The target is tRNA-(Ms(2)io(6)a)-hydroxylase, a tRNA-modifying enzyme, and the binder is a helical minibinder of 84 residues.

Target sequence: MIKQQYADFATIENFLLCETPKQWIHKALANVELMLIDHAHCEMKAASSAMTYIYKHPDKYDLVTRMSKIAREELVHFEQVMRILKKRDIEYRAITASRYASQLIKAARTDKEGRFIDALIIGAYIEARSCERFAKIAPFLDEELQKFYNGLLESEKRHFTIYLHFAEKYSSVDIGKHIARIGEVEKELILSTDSEFRFHSGI

Starting binder: QVSKEEAFKELKEAGKKFLKSLQEKRKKGEPQESLAKLQQETLKELVKELPKYDDLAAEVVELMEAMQAAKNGDDSALKAFIAR

Folding the sequences together gives this model.
């Protein structure tokens, strides 16, 4: 099997249409416990999302085997966050989700192929933004969290590469305009005022 | 109750103190671990005071970013911040 080239951080920065605002970084540093709780929920949701591809597309051997691996990696990350929460005596609890994922999903095309491809593009955006936010916040966190978040960057880059690869592979048309269209929605969600702080929240 | 102007002056003073301490450690040839520890101690104090800087959210993050760059050998952003 030929060694797969994964996106570097510069590629991720160029894929995103905006940087995370400094106001988000300020709120994250003031709300580290809530950030960790939401991060654990996001890892579970990422695993669940990857599993959806497996049962919806059983005929796509390469997609389902890669999504199986992604789901396992997301569960490992979930467990790592859960261990940090326990070590810090932070109770894992249900919280309302960020608007981010649901609003991105609303931007997906409505036809069967378009919905499938746009879901993969949305997956790429979620991984790219997570990677960028981990990198932006890590230098200002305590040593344990800094090491942990820096350790996640490689998996985020791999997951981004994989989502984008399958969006390109399985689309019957060039995806450039759909990447751009979804990116404008993603940019708006990042830059606009948000009602709650979450890992993927706006300002 | 601290005014926005007073709070910003305090951020500049924190930056100035950090830069002075950082430069002294470099002059003595201290290892990167010592510079990182100075940064971590300074960040810990700033994080304790984050509510004081609610009206200066961008500025406190700019200071933290400038401190990170200075720790890595580029003082220009930190010097510019202090001069504001």
């Amino acid at each position: 099997m030929i060694k797969q080239q994964y996106a570097d951080f510069a590629t991720i920065e160029n894929f995103l249409l905006c940087e995370t605002p400094k106001q988000w970084i300020h709120k994250a540093l003031a709300n580290v416990e809530l950030m960790l709780i939401d991060h654990a929920h996001c890892e579970m949701k990422a695993a669940s999302s990857a599993m959806t591809y497996i049962y919806k597309h059983p005929d796509k051997y390469d997609l389902v085997t890669r999504m199986s691996k992604i789901a396992r990696e997301e569960l490992v990350h979930f467990e790592q966050v859960m261990r940090i929460l326990k070590k810090r005596d932070i109770e894992y609890r249900a919280i309302t989700a960020s608007r981010y994922a649901s609003q991105l999903i609303k931007a997906a095309r409505t036809d069967k192929e378009g919905r499938f491809i746009d879901a993969l593009i949305i997956g790429a955006y979620i991984e790219a933004r997570s990677c960028e936010r981990f990198a932006k916040i890590a230098p200002f966190l305590d040593e344990e969290l800094q090491k942990f978040y820096n350790g996640l960057l490689e998996s985020e880059k791999r997951h981004f590469t994989i989502y984008l690869h399958f969006a390109e592979k399985y689309s019957s048309v060039d995806i450039g305009k759909h990447i751009a269209r979804i990116g404008e929605v993603e940019k708006e969600l990042i830059l606009s005022t948000d009602s709650e702080f979450r890992f993927h929240s706006g300002i | 109750q601290v005014s926005k102007e007073e709070a910003f002056k305090e951020l500049k003073e924190a930056g100035k103190k950090f830069l002075k301490s950082l430069q002294e450690k470099r002059k003595k040839g201290e290892p990167q671990e010592s510079l990182a520890k100075l940064q971590q101690e300074t960040l810990k104090e700033l994080v304790k005071e984050l509510p004081k800087y609610d009206d200066l959210a961008a500025e406190v993050v700019e200071l933290m970013e400038a401190m990170q760059a200075a720790k890595n050998g580029d003082d220009s952003a930190l010097k510019a911040f202090i001069a504001r």

The site joins a target helix bearing Lys22, Gln23, Ile25, His26, Leu29 and Ala30 to a stretch of helix and loop from Pro139 to Gln146. The binder faces it with its second and third helices. All structures here are predicted, and every binding outcome is computed from them rather than measured. Each design makes replacements in the parent, meaning the best binder so far, and is compared with it.

Problem. Gln68, in the binder's third helix, only grazes the target's Pro139 and Phe140. Would Q68N hurt the predicted grip?

Solution. No, it would improve it, and this design becomes the parent. Asn68 grazes the same residues, so the contacts do not explain the gain.

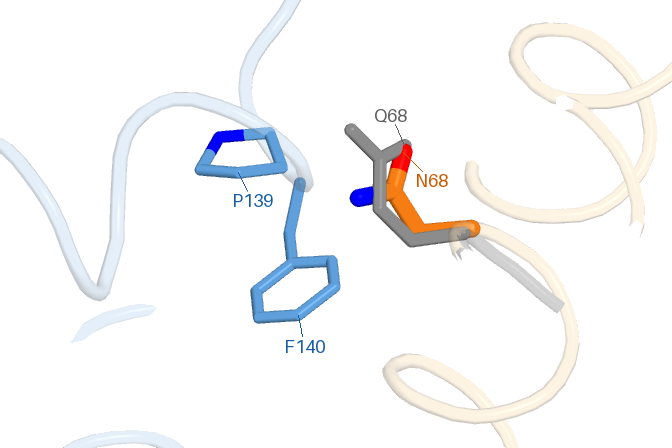
Q68N beside the target's Pro139 and Phe140, with the old side chain gray, the new one orange and target residues blue. In every panel, a dashed line is a polar contact in that particular model; some don't hold up in repeat predictions, and the text doesn't count them.

Problem. The binder's Glu65, also in the third helix, forms a salt bridge with the target's Lys22 and rests against Phe140. If we make E65V, do we lose predicted affinity?

Solution. Yes, it falls sharply, and the model cannot place the binder reliably. Valine is short and uncharged, so the lost pairing with lysine is a likely cause. The parent stays.

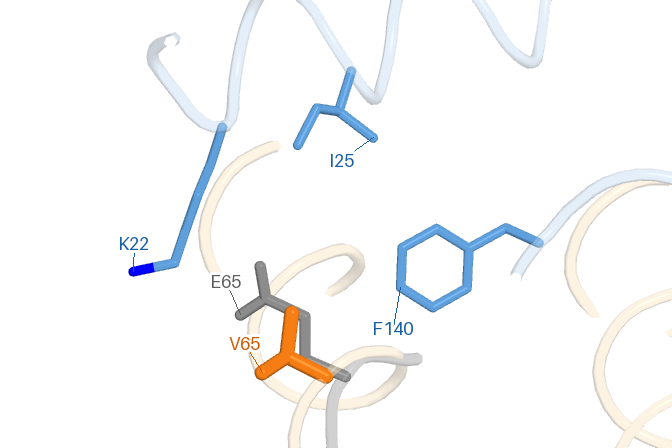
E65V with the target's Lys22, Ile25 and Phe140.

Problem. The binder's Val61 nestles among the target's Lys22, Ile25 and His26, while its Asn68 brushes Pro139 and Phe140. Which way does V61S+N68F shift predicted affinity?

Solution. Steeply downward, with no dependable binding mode, so we keep the parent. Serine may leave a nonpolar niche underfilled, and phenylalanine may crowd the edge of the site, but this design cannot separate those effects.

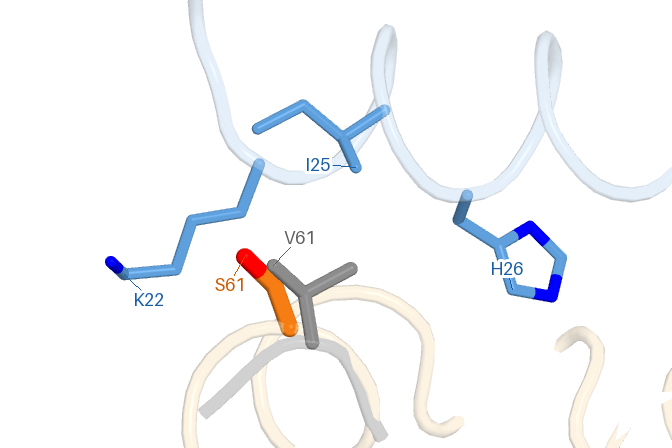
V61S overlaid on the parent's pose, with the target's Lys22, Ile25 and His26.

Problem. Gln40, in the binder's second helix, hydrogen-bonds to the backbone of the target's Leu141 and lies against Asp142. The binder's Val61 meets Lys22, Ile25 and His26. Would Q40A+V61A hurt the modelled grip?

Solution. Yes, it would weaken it greatly, leaving the binder's position uncertain. Alanine can neither make glutamine's side-chain hydrogen bond nor fill valine's space, and either loss could be responsible. Neither replacement is kept.

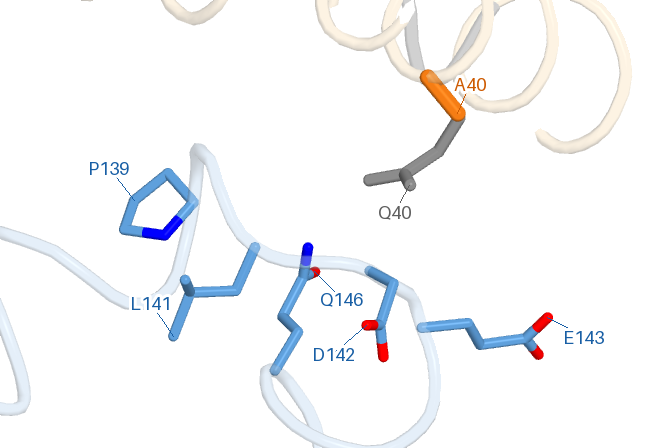
Q40A overlaid on the parent's pose, near the target's Leu141, Asp142 and Glu143.

Problem. Ala58, early in the binder's third helix, touches the target's Lys22. If we make A58V, do we lose predicted affinity?

Solution. No, we gain it, and A58V joins Q68N in the parent. Val58 reaches the target's Gln23, and its extra methyl groups probably cover a little more of the target helix.

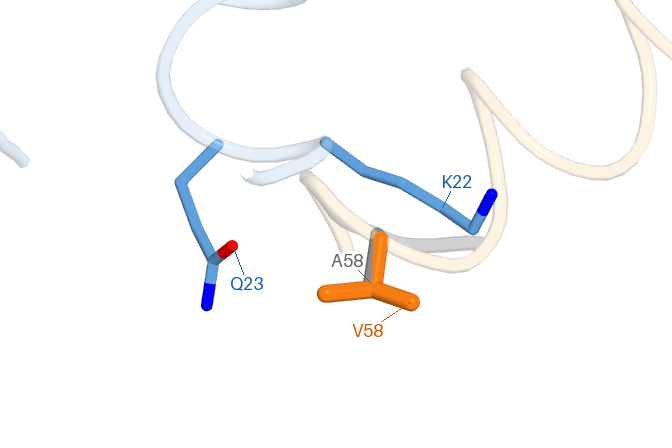
A58V beside the target's Lys22 and Gln23.

Problem. The binder's Gln40 bonds to the backbone of the target's Leu141 and touches Asp142. Tyr53, on the same binder helix, just skims the target's His26. In which direction does Q40L+Y53M move predicted affinity?

Solution. Far downward, and no convincing complex emerges. Leucine has roughly glutamine's bulk but no polar tip, so a lost backbone bond would fit both this result and the one with alanine. Both designs carry a second replacement, however, so the case is unproven. The parent is unchanged.

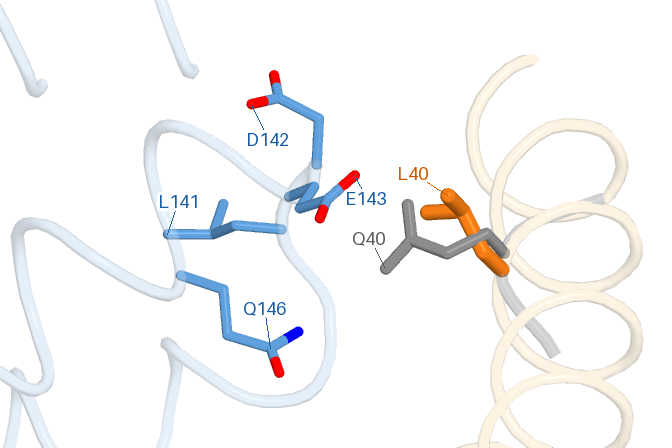
Q40L near the target's Leu141, Asp142, Glu143 and Gln146.

Problem. The binder's Glu62, in the third helix, leans on the target's Lys22, and its Asn68 lightly meets Pro139 and Phe140. Would E62N+N68F hurt the predicted grip?

Solution. Yes, severely, so the parent stands. The binder is modelled in a different position, where Asn62 hydrogen-bonds to the target's Arg72 and Phe68 meets the target's Pro58 and Val64. Removing a negative charge near Lys22 or adding a bulky ring could each disfavor the original site.

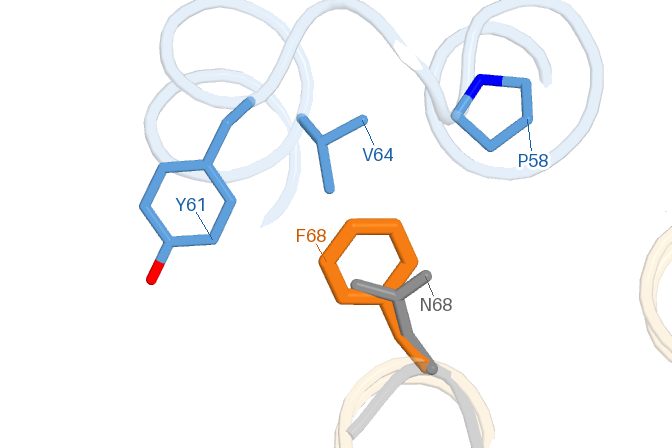
N68F with the target's Pro58, Tyr61 and Val64, the parent overlaid on the variant's pose.

Problem. Val47, in the binder's second helix, hardly reaches the target's Leu29. Val60, in its third helix, sits against the target's His26. If we make V47R+V60S, do we lose predicted affinity?

Solution. No, we gain it, and both replacements enter the parent. Arg47 hydrogen-bonds to the backbone of the target's Phe140 and lies along Leu141, while Ser60 hydrogen-bonds to His26. Elsewhere in the binder, Gln40 gains a bond to the backbone of Glu143, Leu50 contacts His26, and Asp54 bonds to that same histidine.

Arginine's length suits a distant backbone carbonyl, and serine's hydroxyl suits a histidine ring nitrogen. The gain may come from securing both halves of the site, though neither replacement can be credited alone.

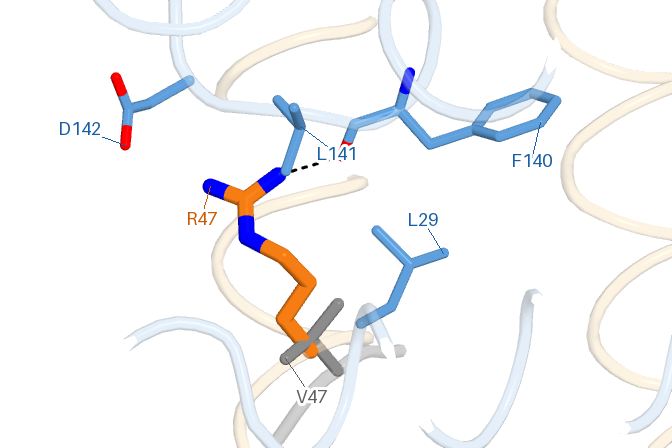
V47R with the target's Leu29, Phe140, Leu141 and Asp142.

Problem. The binder's Glu65 pairs with the target's Lys22 and touches Phe140. Which way does E65F shift predicted affinity?

Solution. Sharply downward, and the model finds no trustworthy placement. A ring might seem a good neighbor for Phe140, but like valine it cannot form the salt bridge. Losses with both small and large nonpolar side chains suggest that the charge matters. Glu65 stays.

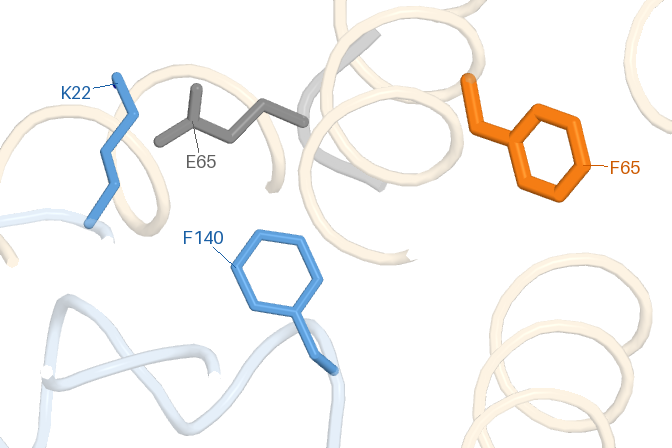
E65F overlaid on the parent's pose, with the target's Lys22 and Phe140.

Problem. Ala57, near the start of the binder's third helix, lies against the target's Gln23 and His26. Would A57I hurt the modelled grip?

Solution. Yes, it would weaken it greatly, and the parent keeps alanine. Ile57 touches the same target residues, but the binder's Val58 loses contact with Gln23. The branched side chain may wedge the helices apart.

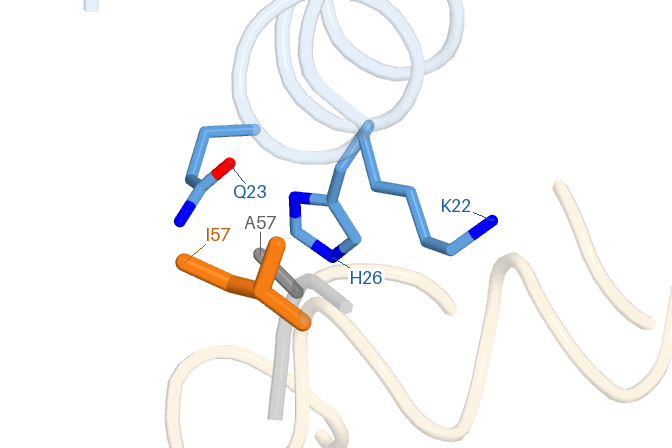
A57I with the target's Lys22, Gln23 and His26.

Problem. The binder's Ala57 again starts against the target's Gln23 and His26. If we make A57H, do we lose predicted affinity?

Solution. Yes, it falls, though less than with isoleucine, and the parent stays. His57 keeps those contacts, but the binder's Asp54 loses its bond to His26 and Val58 parts from Gln23. Crowding is again plausible, with a flat ring perhaps easier to accommodate than a branched chain.

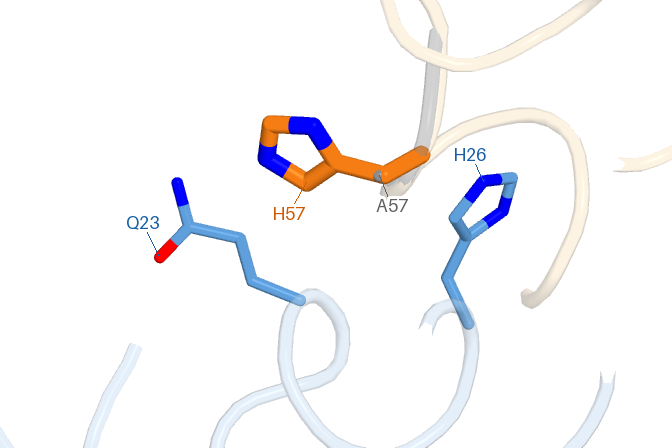
A57H beside the target's Gln23 and His26.

Problem. The binder's Arg47 bonds to the backbone of the target's Phe140 and lies along Leu141. In which direction does R47P move predicted affinity?

Solution. Steeply downward, so Arg47 is retained. Pro47 makes no lasting contact with the target. The binder's Gln40 also lets go of Asp142 and Glu143, and Ser60 loses its bond to His26. Proline lacks the backbone NH that a helix relies on, so distortion of the helix may add to the loss of arginine's own contacts.

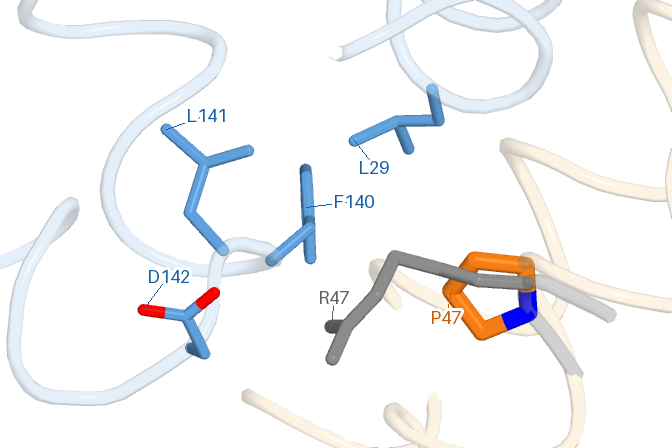
R47P with the target's Leu29, Phe140, Leu141 and Asp142.

Problem. Leu43, in the binder's second helix, rests on the target's Phe140. Would L43F hurt the predicted grip?

Solution. No, it should hold about steady, and without a clear gain the parent keeps leucine. Phe43 still meets Phe140, while the binder's Arg47 now touches Leu29 and its Pro51 touches Ala30. Either nonpolar side chain appears to cover the target's ring adequately, and the added contacts bring no evident benefit.

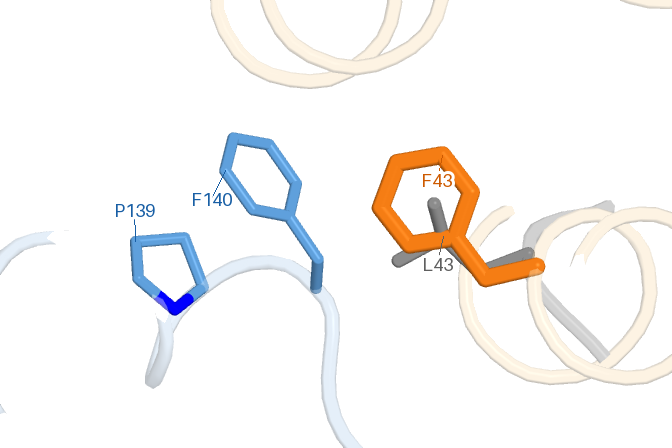
L43F beside the target's Pro139 and Phe140.

Problem. The binder's Leu43 covers the target's Phe140, and its Ala57 meets Gln23 and His26. If we make L43P+A57I, do we lose predicted affinity?

Solution. Yes, heavily, and the binder has no well-defined place on the target. A57I is already very costly alone. Proline may also disturb the second helix, but its share cannot be judged here. Both replacements are dropped.

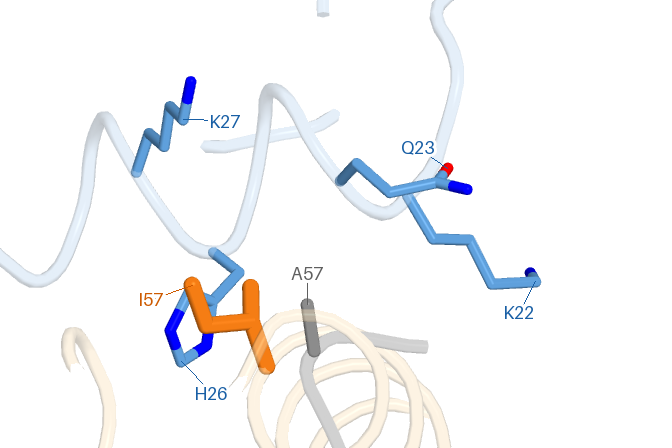
A57I overlaid on the parent's pose, with the target's Lys22, Gln23, His26 and Lys27.

Problem. The binder's Val61 sits among the target's Lys22, Ile25 and His26. Which way does V61Y shift predicted affinity?

Solution. Far downward, so Val61 stays. Tyr61 keeps Lys22 and Ile25 but trades His26 for Phe140. The binder's Glu65 loses both its salt bridge and its contact with Phe140, and Glu62 pairs with Lys22 instead. The large ring probably displaces Glu65, and the substitute bridge does not appear to compensate.

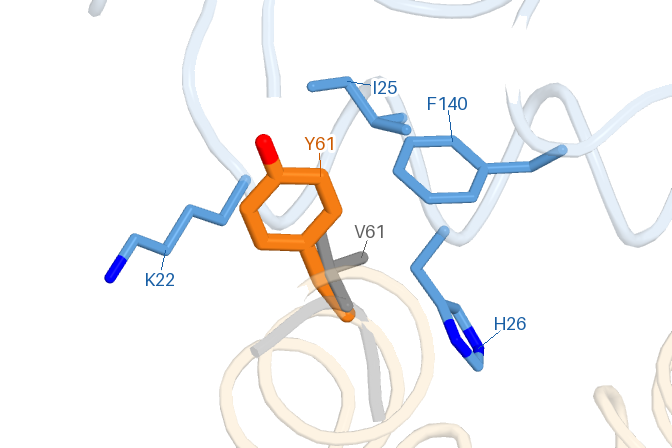
V61Y with the target's Lys22, Ile25, His26 and Phe140.

Problem. The binder's Ala57 faces the target's Gln23 and His26. Would A57S hurt the modelled grip?

Solution. No, it should stay about the same, and the parent is unchanged. Ser57 keeps the same contacts. Taken with isoleucine and histidine, this suggests that small size matters more here than polarity.

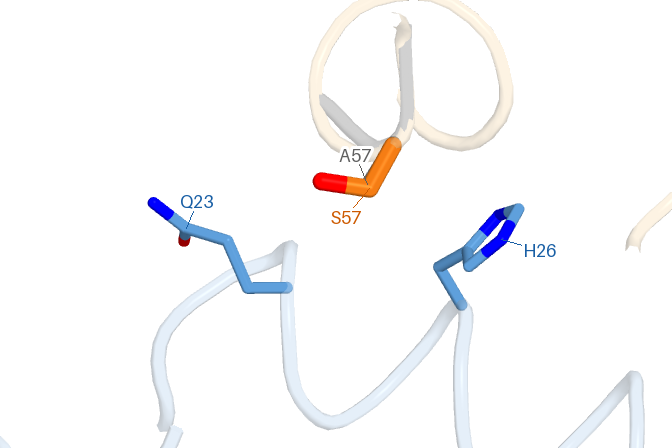
A57S beside the target's Gln23 and His26.

Problem. The binder's Arg47 engages the target's Phe140 backbone and Leu141, while its Asn68 skims Pro139 and Phe140. If we make R47P+N68F, do we lose predicted affinity?

Solution. Yes, it falls sharply, and the parent remains. Phe68 settles against Pro139 and the binder's Gln39 bonds to that proline's backbone, but Pro47 holds no stable contact. The binder's Gln40 loses its bond to Glu143, and Asp54 and Ser60 lose theirs to His26. R47P alone causes a large predicted loss, so we learn only that N68F does not rescue it.

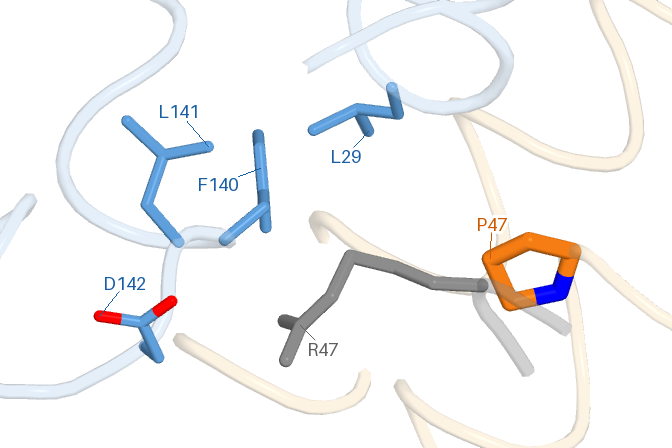
R47P near the target's Leu29, Phe140, Leu141 and Asp142.

The best design overall carries V47R+A58V+V60S+Q68N. It is predicted to bind far better than the starting binder, with a confidently modelled interface.

Final binder: QVSKEEAFKELKEAGKKFLKSLQEKRKKGEPQESLAKLQQETLKELRKELPKYDDLAVESVELMEAMNAAKNGDDSALKAFIAR

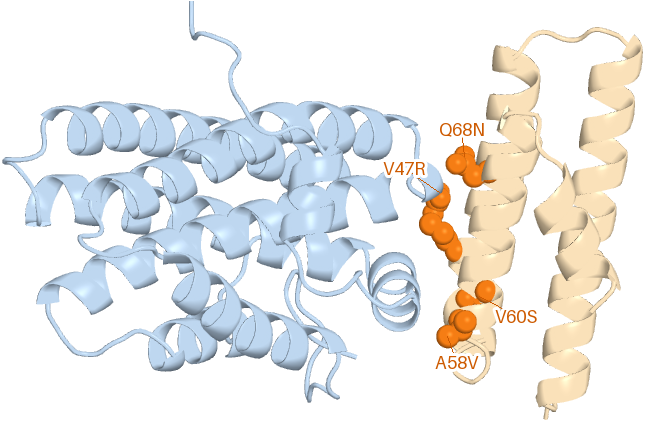
The final complex, with the target pale blue, the binder pale orange and side chains that differ from the start shown as orange spheres.

For this target, the predictions favor a nonpolar center bordered by well-placed polar groups. In the binder, Val61 fits among the target's Lys22, Ile25 and His26, Met64 spans Leu29 and Phe140, and Leu50 covers His26, Leu29 and Ala30. Leucine or phenylalanine serves at binder position 43, against Phe140. Along the target's Gln23, the binder does best with alanine or serine at 57 and valine at 58.

Around that center, the predictions favor glutamate at binder position 65 to pair with the target's Lys22. The best design also offers Asp54 and Ser60 to the target's His26, and Gln40 and Arg47 to the backbone of Phe140, Leu141 and Glu143, although the evidence for these comes largely from paired replacements. At binder position 68, asparagine is preferred to glutamine for reasons that remain unclear.

The predictions disfavor nonpolar side chains at binder position 65, bulk at 57, tyrosine at 61 and proline in the second helix. Smaller residues at 61, nonpolar ones at 40 and phenylalanine at 68 also call for caution, though they appear only alongside other replacements.